# Substitutions in a minibinder against a bacterial capsid protein

The binder covers a surface of a bacterial capsid protein made of strands that mix hydrophobic and charged side chains, a helix exposing alanines and valines, and neighbouring loops. All structures and binding outcomes described here are computational predictions, and none comes from an experiment.

Target sequence: MARGDMKVKNISVGLEKEVLNRKECEATAMTVDFTSVVKTADNGEKIVPAGTPVDKDGRPVSATPWTGAIGLLRHDVYESRPQAAVLKKAYIHTKRAQENSGLTYDAALVAALVNAGCRIVFEEAATPIVGTIPAAQS

Starting minibinder, 71 residues: SHRFRRAVREYRRRYRRLGPGSLAGMQEAFSRVVFRYDDPRLLRVRKEFYALVEAGRADERALERLFRRRQ

Predicted complex (target, then binder):
């Protein structure tokens, strides 16, 4: 019983998984295809992390040239609950999304998302991908 | 159309502020405008412009021509 000593809540646990840099976003619903997924969460279940691009059939698209990417996962998606929100319009916090997904975004990803009609802007990148602003944050 | 012309004016203002002459600055300014002005013509111009980027033929004049075709 350790009520107040360590911490009543671990509220910061979810912050590192937040891929949005601003609240404005639009997403569409899709079912993620786990056929090729090998990554597992701590409980052993297959997972596709937030920030992962997906194609029109819900397949993760994990490397350049990102062929077929039509949006980015809003949240982590687990095989047991494969329904997902796929971002079509968003300001993305690039560092957090890359850290969470384990991916390195590049200009080819931006081109694929542009081709798909997305309105995604990558912010907070160490090197501009496309559209890095010096946000008026903080 | 009024919205489209406003968007193009905002693009030019942003691009000028970023230090004109770079493809990255054009892409930065334009992506902000496309996000803000939910206009299908901007999406078409963006797609055409990025096709030119991939072909190595994108420059300031090319983007301005794409804007003018849709005024």
């Amino acid at each position: 019983m350790a009520r107040g000593d360590m911490k009543v809540k671990n509220i910061s646990v979810g912050l590192e998984k937040e891929v949005l840099n601003r609240k404005e976003c639009e997403a569409t619903a899709m079912t993620v295809d786990f056929t090729s997924v090998v990554k597992t969460a701590d409980n052993g279940e297959k997972i596709v992390p937030a920030g992962t691009p997906v194609d029109k059939d819900g397949r993760p698209v994990s490397a350049t040239p990102w062929t077929g990417a039509i949006g980015l996962l809003r949240h982590d998606v687990y095989e047991s609950r494969p329904q997902a929100a796929v971002l079509k319009k968003a300001y993305i916090h690039t560092k957090r999304a890359q850290e969470n997904s384990g991916l390195t975004y590049d200009a080819a990803l931006v081109a694929a998302l542009v081709n798909a009609g997305c309105r995604i802007v990558f912010e907070e990148a160490a090197t501009p991908i496309v559209g890095t602003i010096p946000a008026a944050q903080s | 159309s009024h919205r489209f012309r406003r968007a193009v004016r905002e693009y030019r203002r942003r691009y000028r502020r970023l230090g004109p002459g770079s493809l990255a600055g054009m892409q930065e300014a334009f992506s902000r405008v496309v996000f803000r002005y939910d206009d299908p013509r901007l999406l078409r111009v963006r797609k055409e412009f990025y096709a030119l980027v991939e072909a190595g033929r994108a420059d300031e004049r090319a983007l301005e021509r794409l804007f003018r075709r849709r005024q």

At the start, the binder's second helix lies across the target's strands, and its third helix meets the target's helix.

## Round 1: p.Phe35Asp + p.Tyr50Phe

The pair p.Phe35Asp + p.Tyr50Phe is predicted to weaken binding. In the starting design, binder Phe35 in helix 2 rests against target Lys89, Ala90, Tyr91 and Arg119, while Tyr50 in helix 3 covers target Val110 and Val114. The variant cannot be placed reliably. Trading a packed ring for a small carboxylate is plausibly costly, but this round cannot separate the two substitutions.

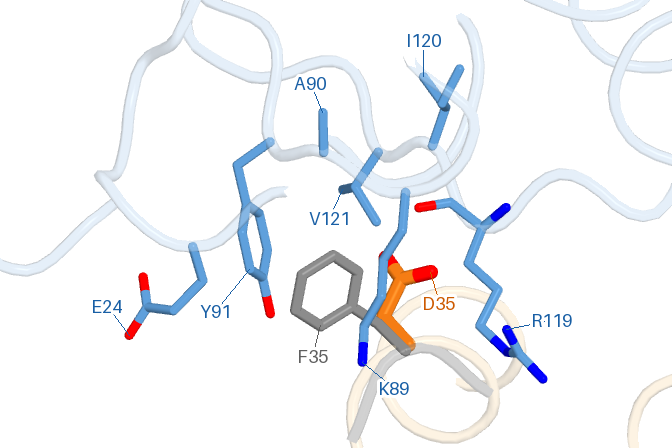
The p.Phe35Asp site, overlaid on the earlier pose, with the old side chain gray, the new one orange, and target residues including Lys89, Tyr91 and Arg119 blue. These views use one predicted model apiece and draw its polar contacts as dashes; the discussion ignores those that don't recur across predictions.

## Round 2: p.Arg46Gln

With p.Arg46Gln, predicted affinity rises sharply, and the variant becomes the running best. This helix 3 position loses its hydrogen bond to the backbone of target Cys118 but still touches Val114. Elsewhere, binder Asp38 gains a salt bridge to target Lys89 and packing against Arg119, and binder Lys47 reaches target Val114. Glutamine may let its neighbours settle by retaining some reach without arginine's bulk and charge.

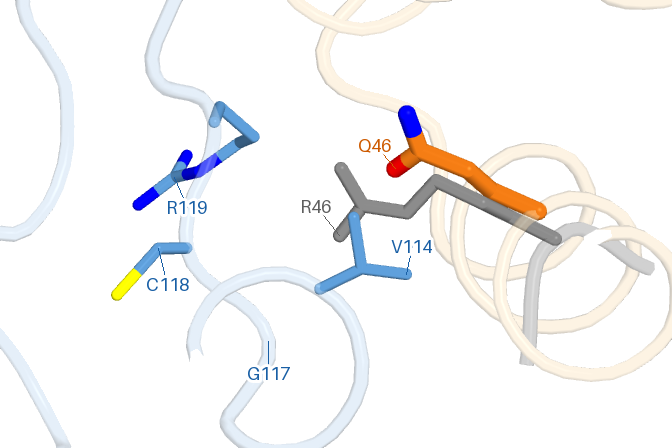
The p.Arg46Gln site beside target Val114, Cys118 and Arg119.

## Round 3: p.Gln27Phe + p.Val34Trp

The p.Gln27Phe + p.Val34Trp variant is predicted to bind far more weakly. In helix 2 of the running best, Gln27 touches target Val130 and hydrogen-bonds to the Gly131 backbone, while binder Val34 grazes target Arg119. No dependable complex emerges with the two aromatics, perhaps because of their bulk or the missing amide.

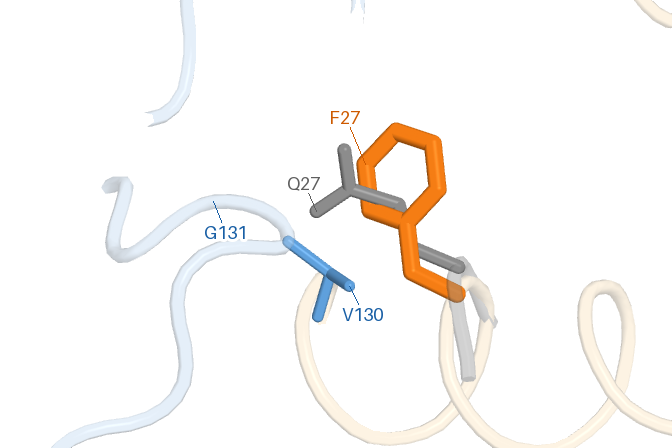
The p.Gln27Phe site, overlaid on the earlier pose, with target Val130 and Gly131.

## Round 4: p.Phe35Gln

Predicted affinity falls steeply with p.Phe35Gln. Binder Phe35 makes a backbone hydrogen bond to target Lys89 and nestles among Lys89, Ala90, Tyr91, Arg119 and Val121. With glutamine, the binder's placement becomes uncertain. This patch probably needs a broad nonpolar face, which neither glutamine nor aspartate offers.

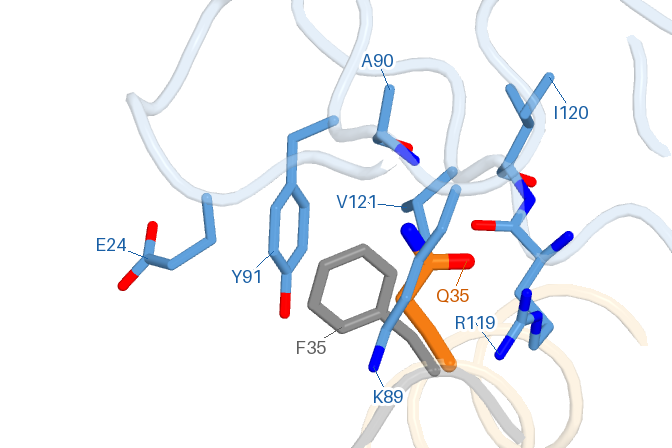
The p.Phe35Gln site, overlaid on the earlier pose, with target Lys89, Tyr91, Arg119 and Val121.

## Round 5: p.Arg32Lys

The p.Arg32Lys variant is inferior by the score. Binder Arg32, in helix 2, lies against target Val121 and Glu123 and forms a salt bridge with the latter, despite the nearby positive charge of target Arg22. Lysine stays near Arg22 and touches Tyr91 and Val121, but loses Glu123, suggesting that charge alone cannot replace arginine's longer, forked side chain. Binder Glu54 also leaves target Ala111.

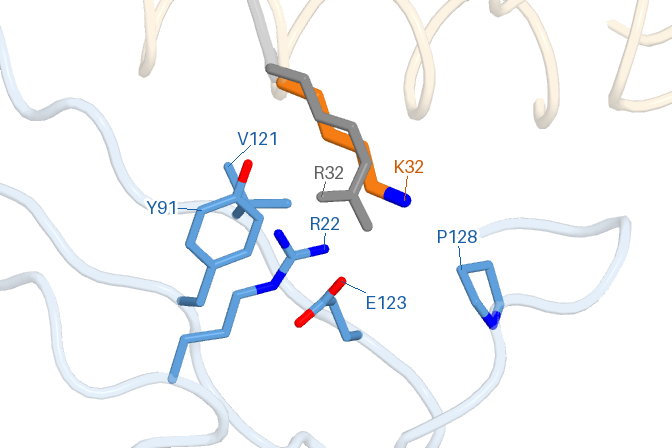
The p.Arg32Lys site with target Arg22, Tyr91, Val121 and Glu123.

## Round 6: p.Asp59Tyr

The substitution p.Asp59Tyr is predicted to weaken binding greatly. Asp59 sits in a binder loop with no consistent target contact, yet the variant has no reliable docking position. The contacts do not explain this result.

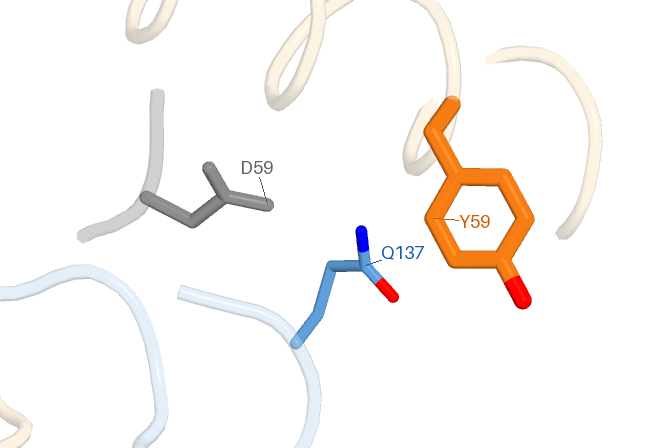
The p.Asp59Tyr site, overlaid on the earlier pose, with target Gln137.

## Round 7: p.Arg32Ser

With p.Arg32Ser, the design is predicted to bind much more weakly. Serine loses the salt bridge to target Glu123 and only brushes Val121. The binder shifts, bringing its Arg14 near target Arg22 and its Glu28 against target Glu123, both pairings of like charges. Target Lys89 also loses its bonds to binder Phe35 and Asp38. Arginine thus seems to help hold the wider interface in register.

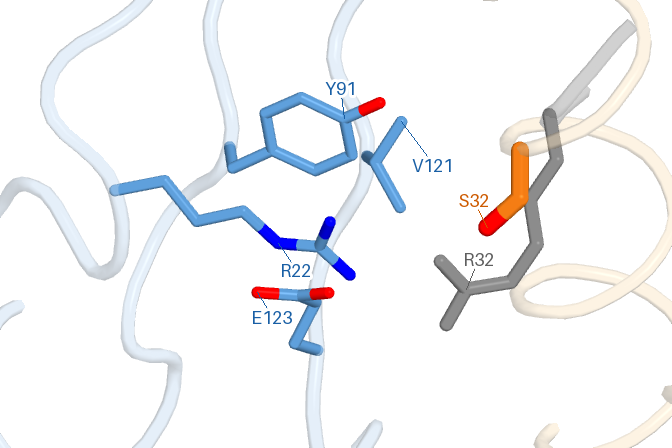
The p.Arg32Ser site with target Arg22, Val121 and Glu123.

## Round 8: p.Tyr50Phe

Predicted affinity falls with p.Tyr50Phe alone. Both rings cover target Val110, Ala111 and Val114, although binder Glu54 loses its contact with Ala111. The hydroxyl appears to contribute, but no hydrogen bond to the target accounts for it.

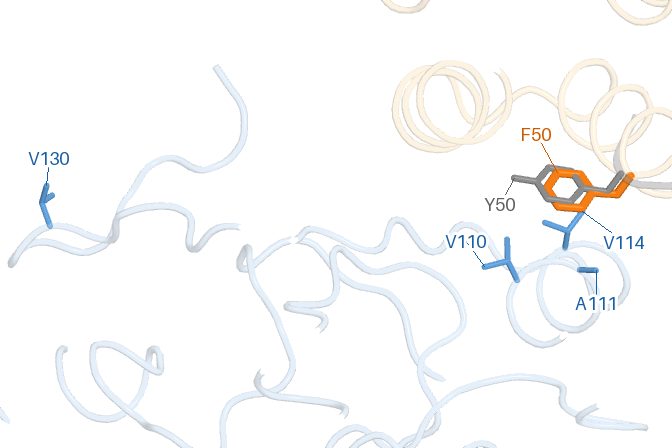
The p.Tyr50Phe site with target Val110, Ala111 and Val114.

## Round 9: p.Glu28Phe + p.Lys47Thr

The combination p.Glu28Phe + p.Lys47Thr is far inferior by the score. Beforehand, Glu28 in binder helix 2 skims target Val130, and Lys47 in helix 3 lies along target Val114 and Asn115. The variant yields no trustworthy arrangement. Threonine may lack the reach of lysine, though either substitution could be responsible.

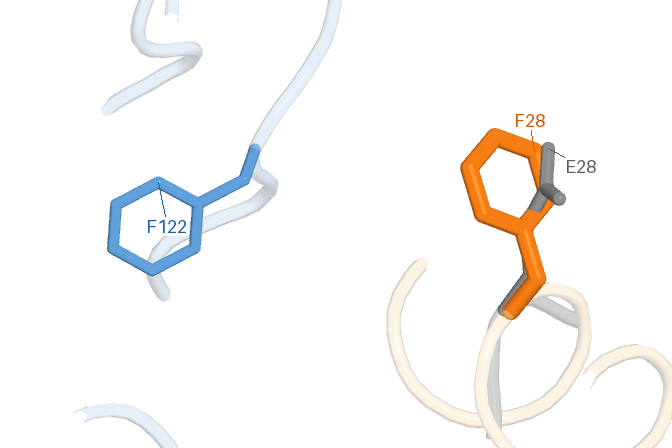
The p.Glu28Phe site, overlaid on the earlier pose, with target Phe122.

## Round 10: p.Glu54Asp

The substitution p.Glu54Asp is predicted to weaken binding. Glu54 in binder helix 3 touches target Ala111, whereas aspartate makes no lasting contact. The charge is unchanged and the side chain is one carbon shorter, so reach is the likely issue.

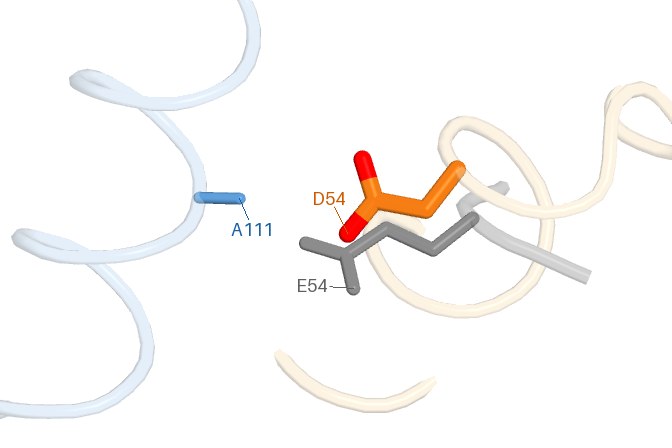
The p.Glu54Asp site with target Ala111.

## Round 11: p.Arg32Leu

Predicted affinity falls a long way with p.Arg32Leu. Leucine might suit target Val121, but it cannot reproduce arginine's salt bridge to Glu123, and no convincing binding mode is found. Together with lysine and serine, it suggests that this position needs both length and a well-placed positive charge.

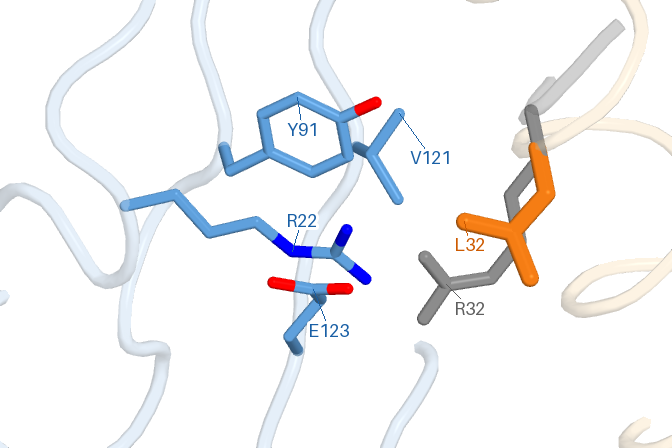
The p.Arg32Leu site with target Tyr91, Val121 and Glu123.

## Round 12: p.Leu23Met + p.Glu54Leu

With p.Leu23Met + p.Glu54Leu, the design is predicted to bind much more tightly, and both join p.Arg46Gln in the running best. Where binder Glu54 meets only target Ala111, leucine spreads over Ala107, Ala108 and Ala111. In helix 2, Met23 lightly touches target Val130, whereas Leu23 has no regular partner. Matching a nonpolar side chain to the alanine patch is a plausible benefit, but neither substitution is tested alone.

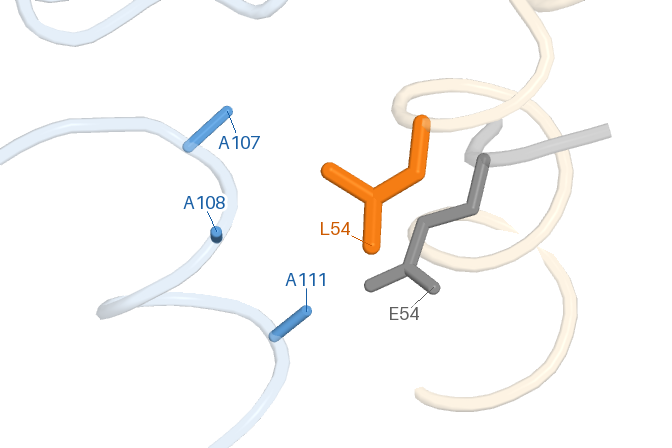
The p.Glu54Leu site with target Ala107, Ala108 and Ala111.

## Round 13: p.Lys47Gln + p.Tyr50Ile

Together, p.Lys47Gln + p.Tyr50Ile are predicted to weaken binding severely. Binder position 47 keeps target Val114 but loses Asn115, and position 50 keeps target Val110 and Ala111 but loses Val114. Among other changes, binder Asp38 loses its salt bridge to target Lys89, and binder Glu28 approaches the similarly charged target Glu123. Thinner coverage of the target's helix may contribute, with each substitution's share unknown.

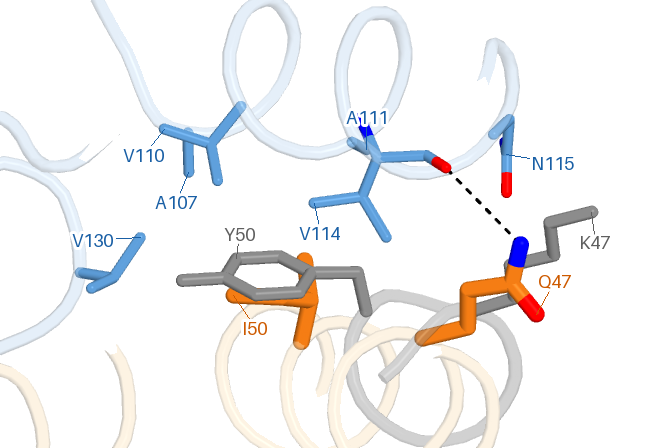
The p.Lys47Gln + p.Tyr50Ile sites with target Val110, Ala111, Val114 and Asn115.

## Round 14: p.Gln27Leu + p.Val53Asn

By the score, p.Gln27Leu + p.Val53Asn is far inferior. In the running best, Gln27 rests on target Val130, and Val53 in helix 3 just reaches target Ala107 and Gly131. The variant's position on the target is unresolved, leaving the cause unclear. Asparagine's poor fit to helices is one possibility.

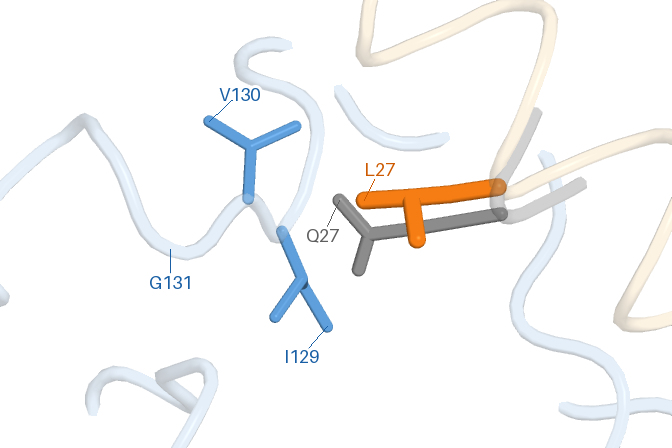
The p.Gln27Leu site, overlaid on the earlier pose, with target Ile129, Val130 and Gly131.

## Round 15: p.Gln27Arg + p.Leu54Val

Predicted affinity falls sharply with p.Gln27Arg + p.Leu54Val. Binder position 27 moves from target Val130 to Glu124, and the shorter Val54 retains only a glancing contact with target Ala107. The binder repositions: its Glu28 gains a salt bridge to target Arg22, but its Arg32 loses target Val121 and Glu123. The new contacts apparently fail to compensate, and either substitution could drive the movement.

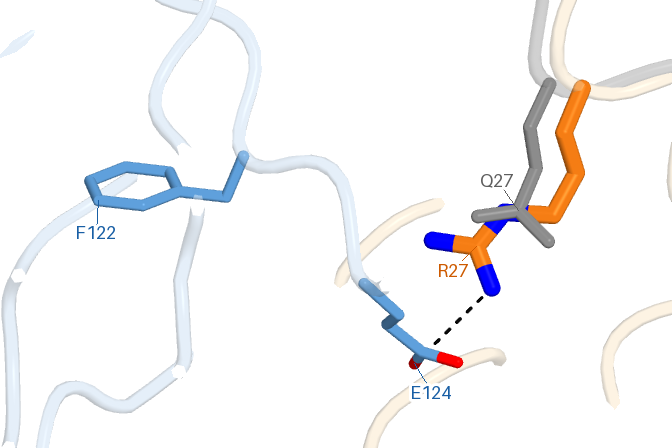
The p.Gln27Arg site, with the old binder overlaid on the new pose, beside target Phe122 and Glu124.

## Round 16: p.Gln46Thr

The p.Gln46Thr variant is predicted to bind far more weakly. Both side chains touch target Val114, so the contacts offer no explanation. Threonine's short, branched shape may suit the helix poorly, and being uncharged is evidently not enough here.

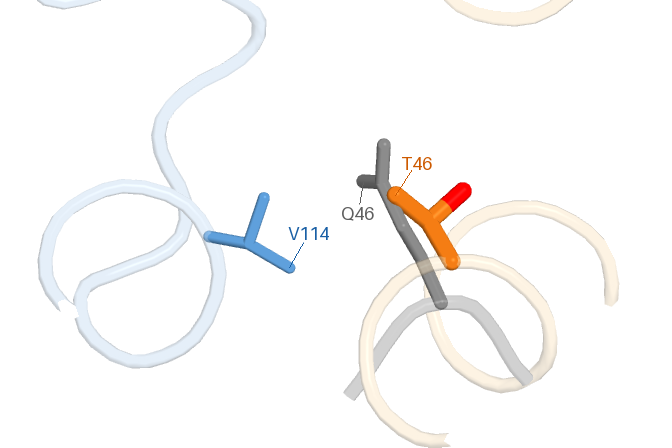
The p.Gln46Thr site with target Val114.

## Round 17: p.Tyr50His

Predicted affinity is essentially unchanged by p.Tyr50His, and the running best keeps tyrosine. Histidine covers the same target residues, Val110, Ala111 and Val114. Given the result with phenylalanine, a ring bearing a polar group may be what suits this position.

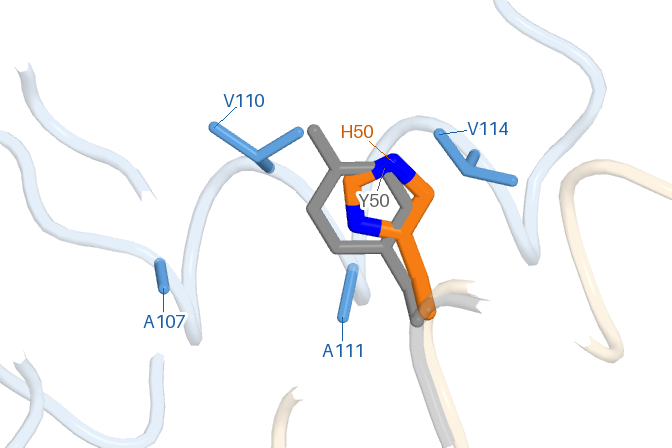
The p.Tyr50His site with target Ala107, Val110, Ala111 and Val114.

## The resulting design: p.Leu23Met + p.Arg46Gln + p.Glu54Leu

The overall best is the round 12 design. It is predicted to bind far more tightly than the start, and its interface is modelled with confidence.

Final sequence: SHRFRRAVREYRRRYRRLGPGSMAGMQEAFSRVVFRYDDPRLLRVQKEFYALVLAGRADERALERLFRRRQ

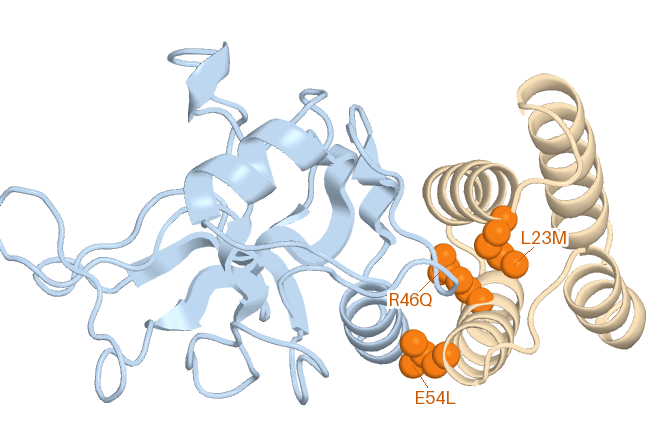
The whole final complex, with the target pale blue, the binder pale orange, and the side chains from p.Leu23Met + p.Arg46Gln + p.Glu54Leu as orange spheres.

## What this target wants from a binder

On the target's strands, the predictions favor a broad hydrophobic ring at binder position 35, beside target Tyr91, and arginine at binder position 32, paired with target Glu123. Binder Asp38 bridges target Lys89 and Arg119, although it is never varied.

Against the target's helix, they favor glutamine at binder position 46 and a polar ring, tyrosine or histidine, at 50. Leucine at 54 appears to suit the alanine patch, with the caveat that it is introduced together with Met23. Binder Gln27 and Lys47 also make contacts, but are replaced only in paired substitutions.

The predictions disfavor small or polar replacements for binder Phe35, shorter side chains at 32 and 54, arginine or threonine at 46, and tyrosine in place of the loop residue Asp59, even though that aspartate makes no lasting contact with the target.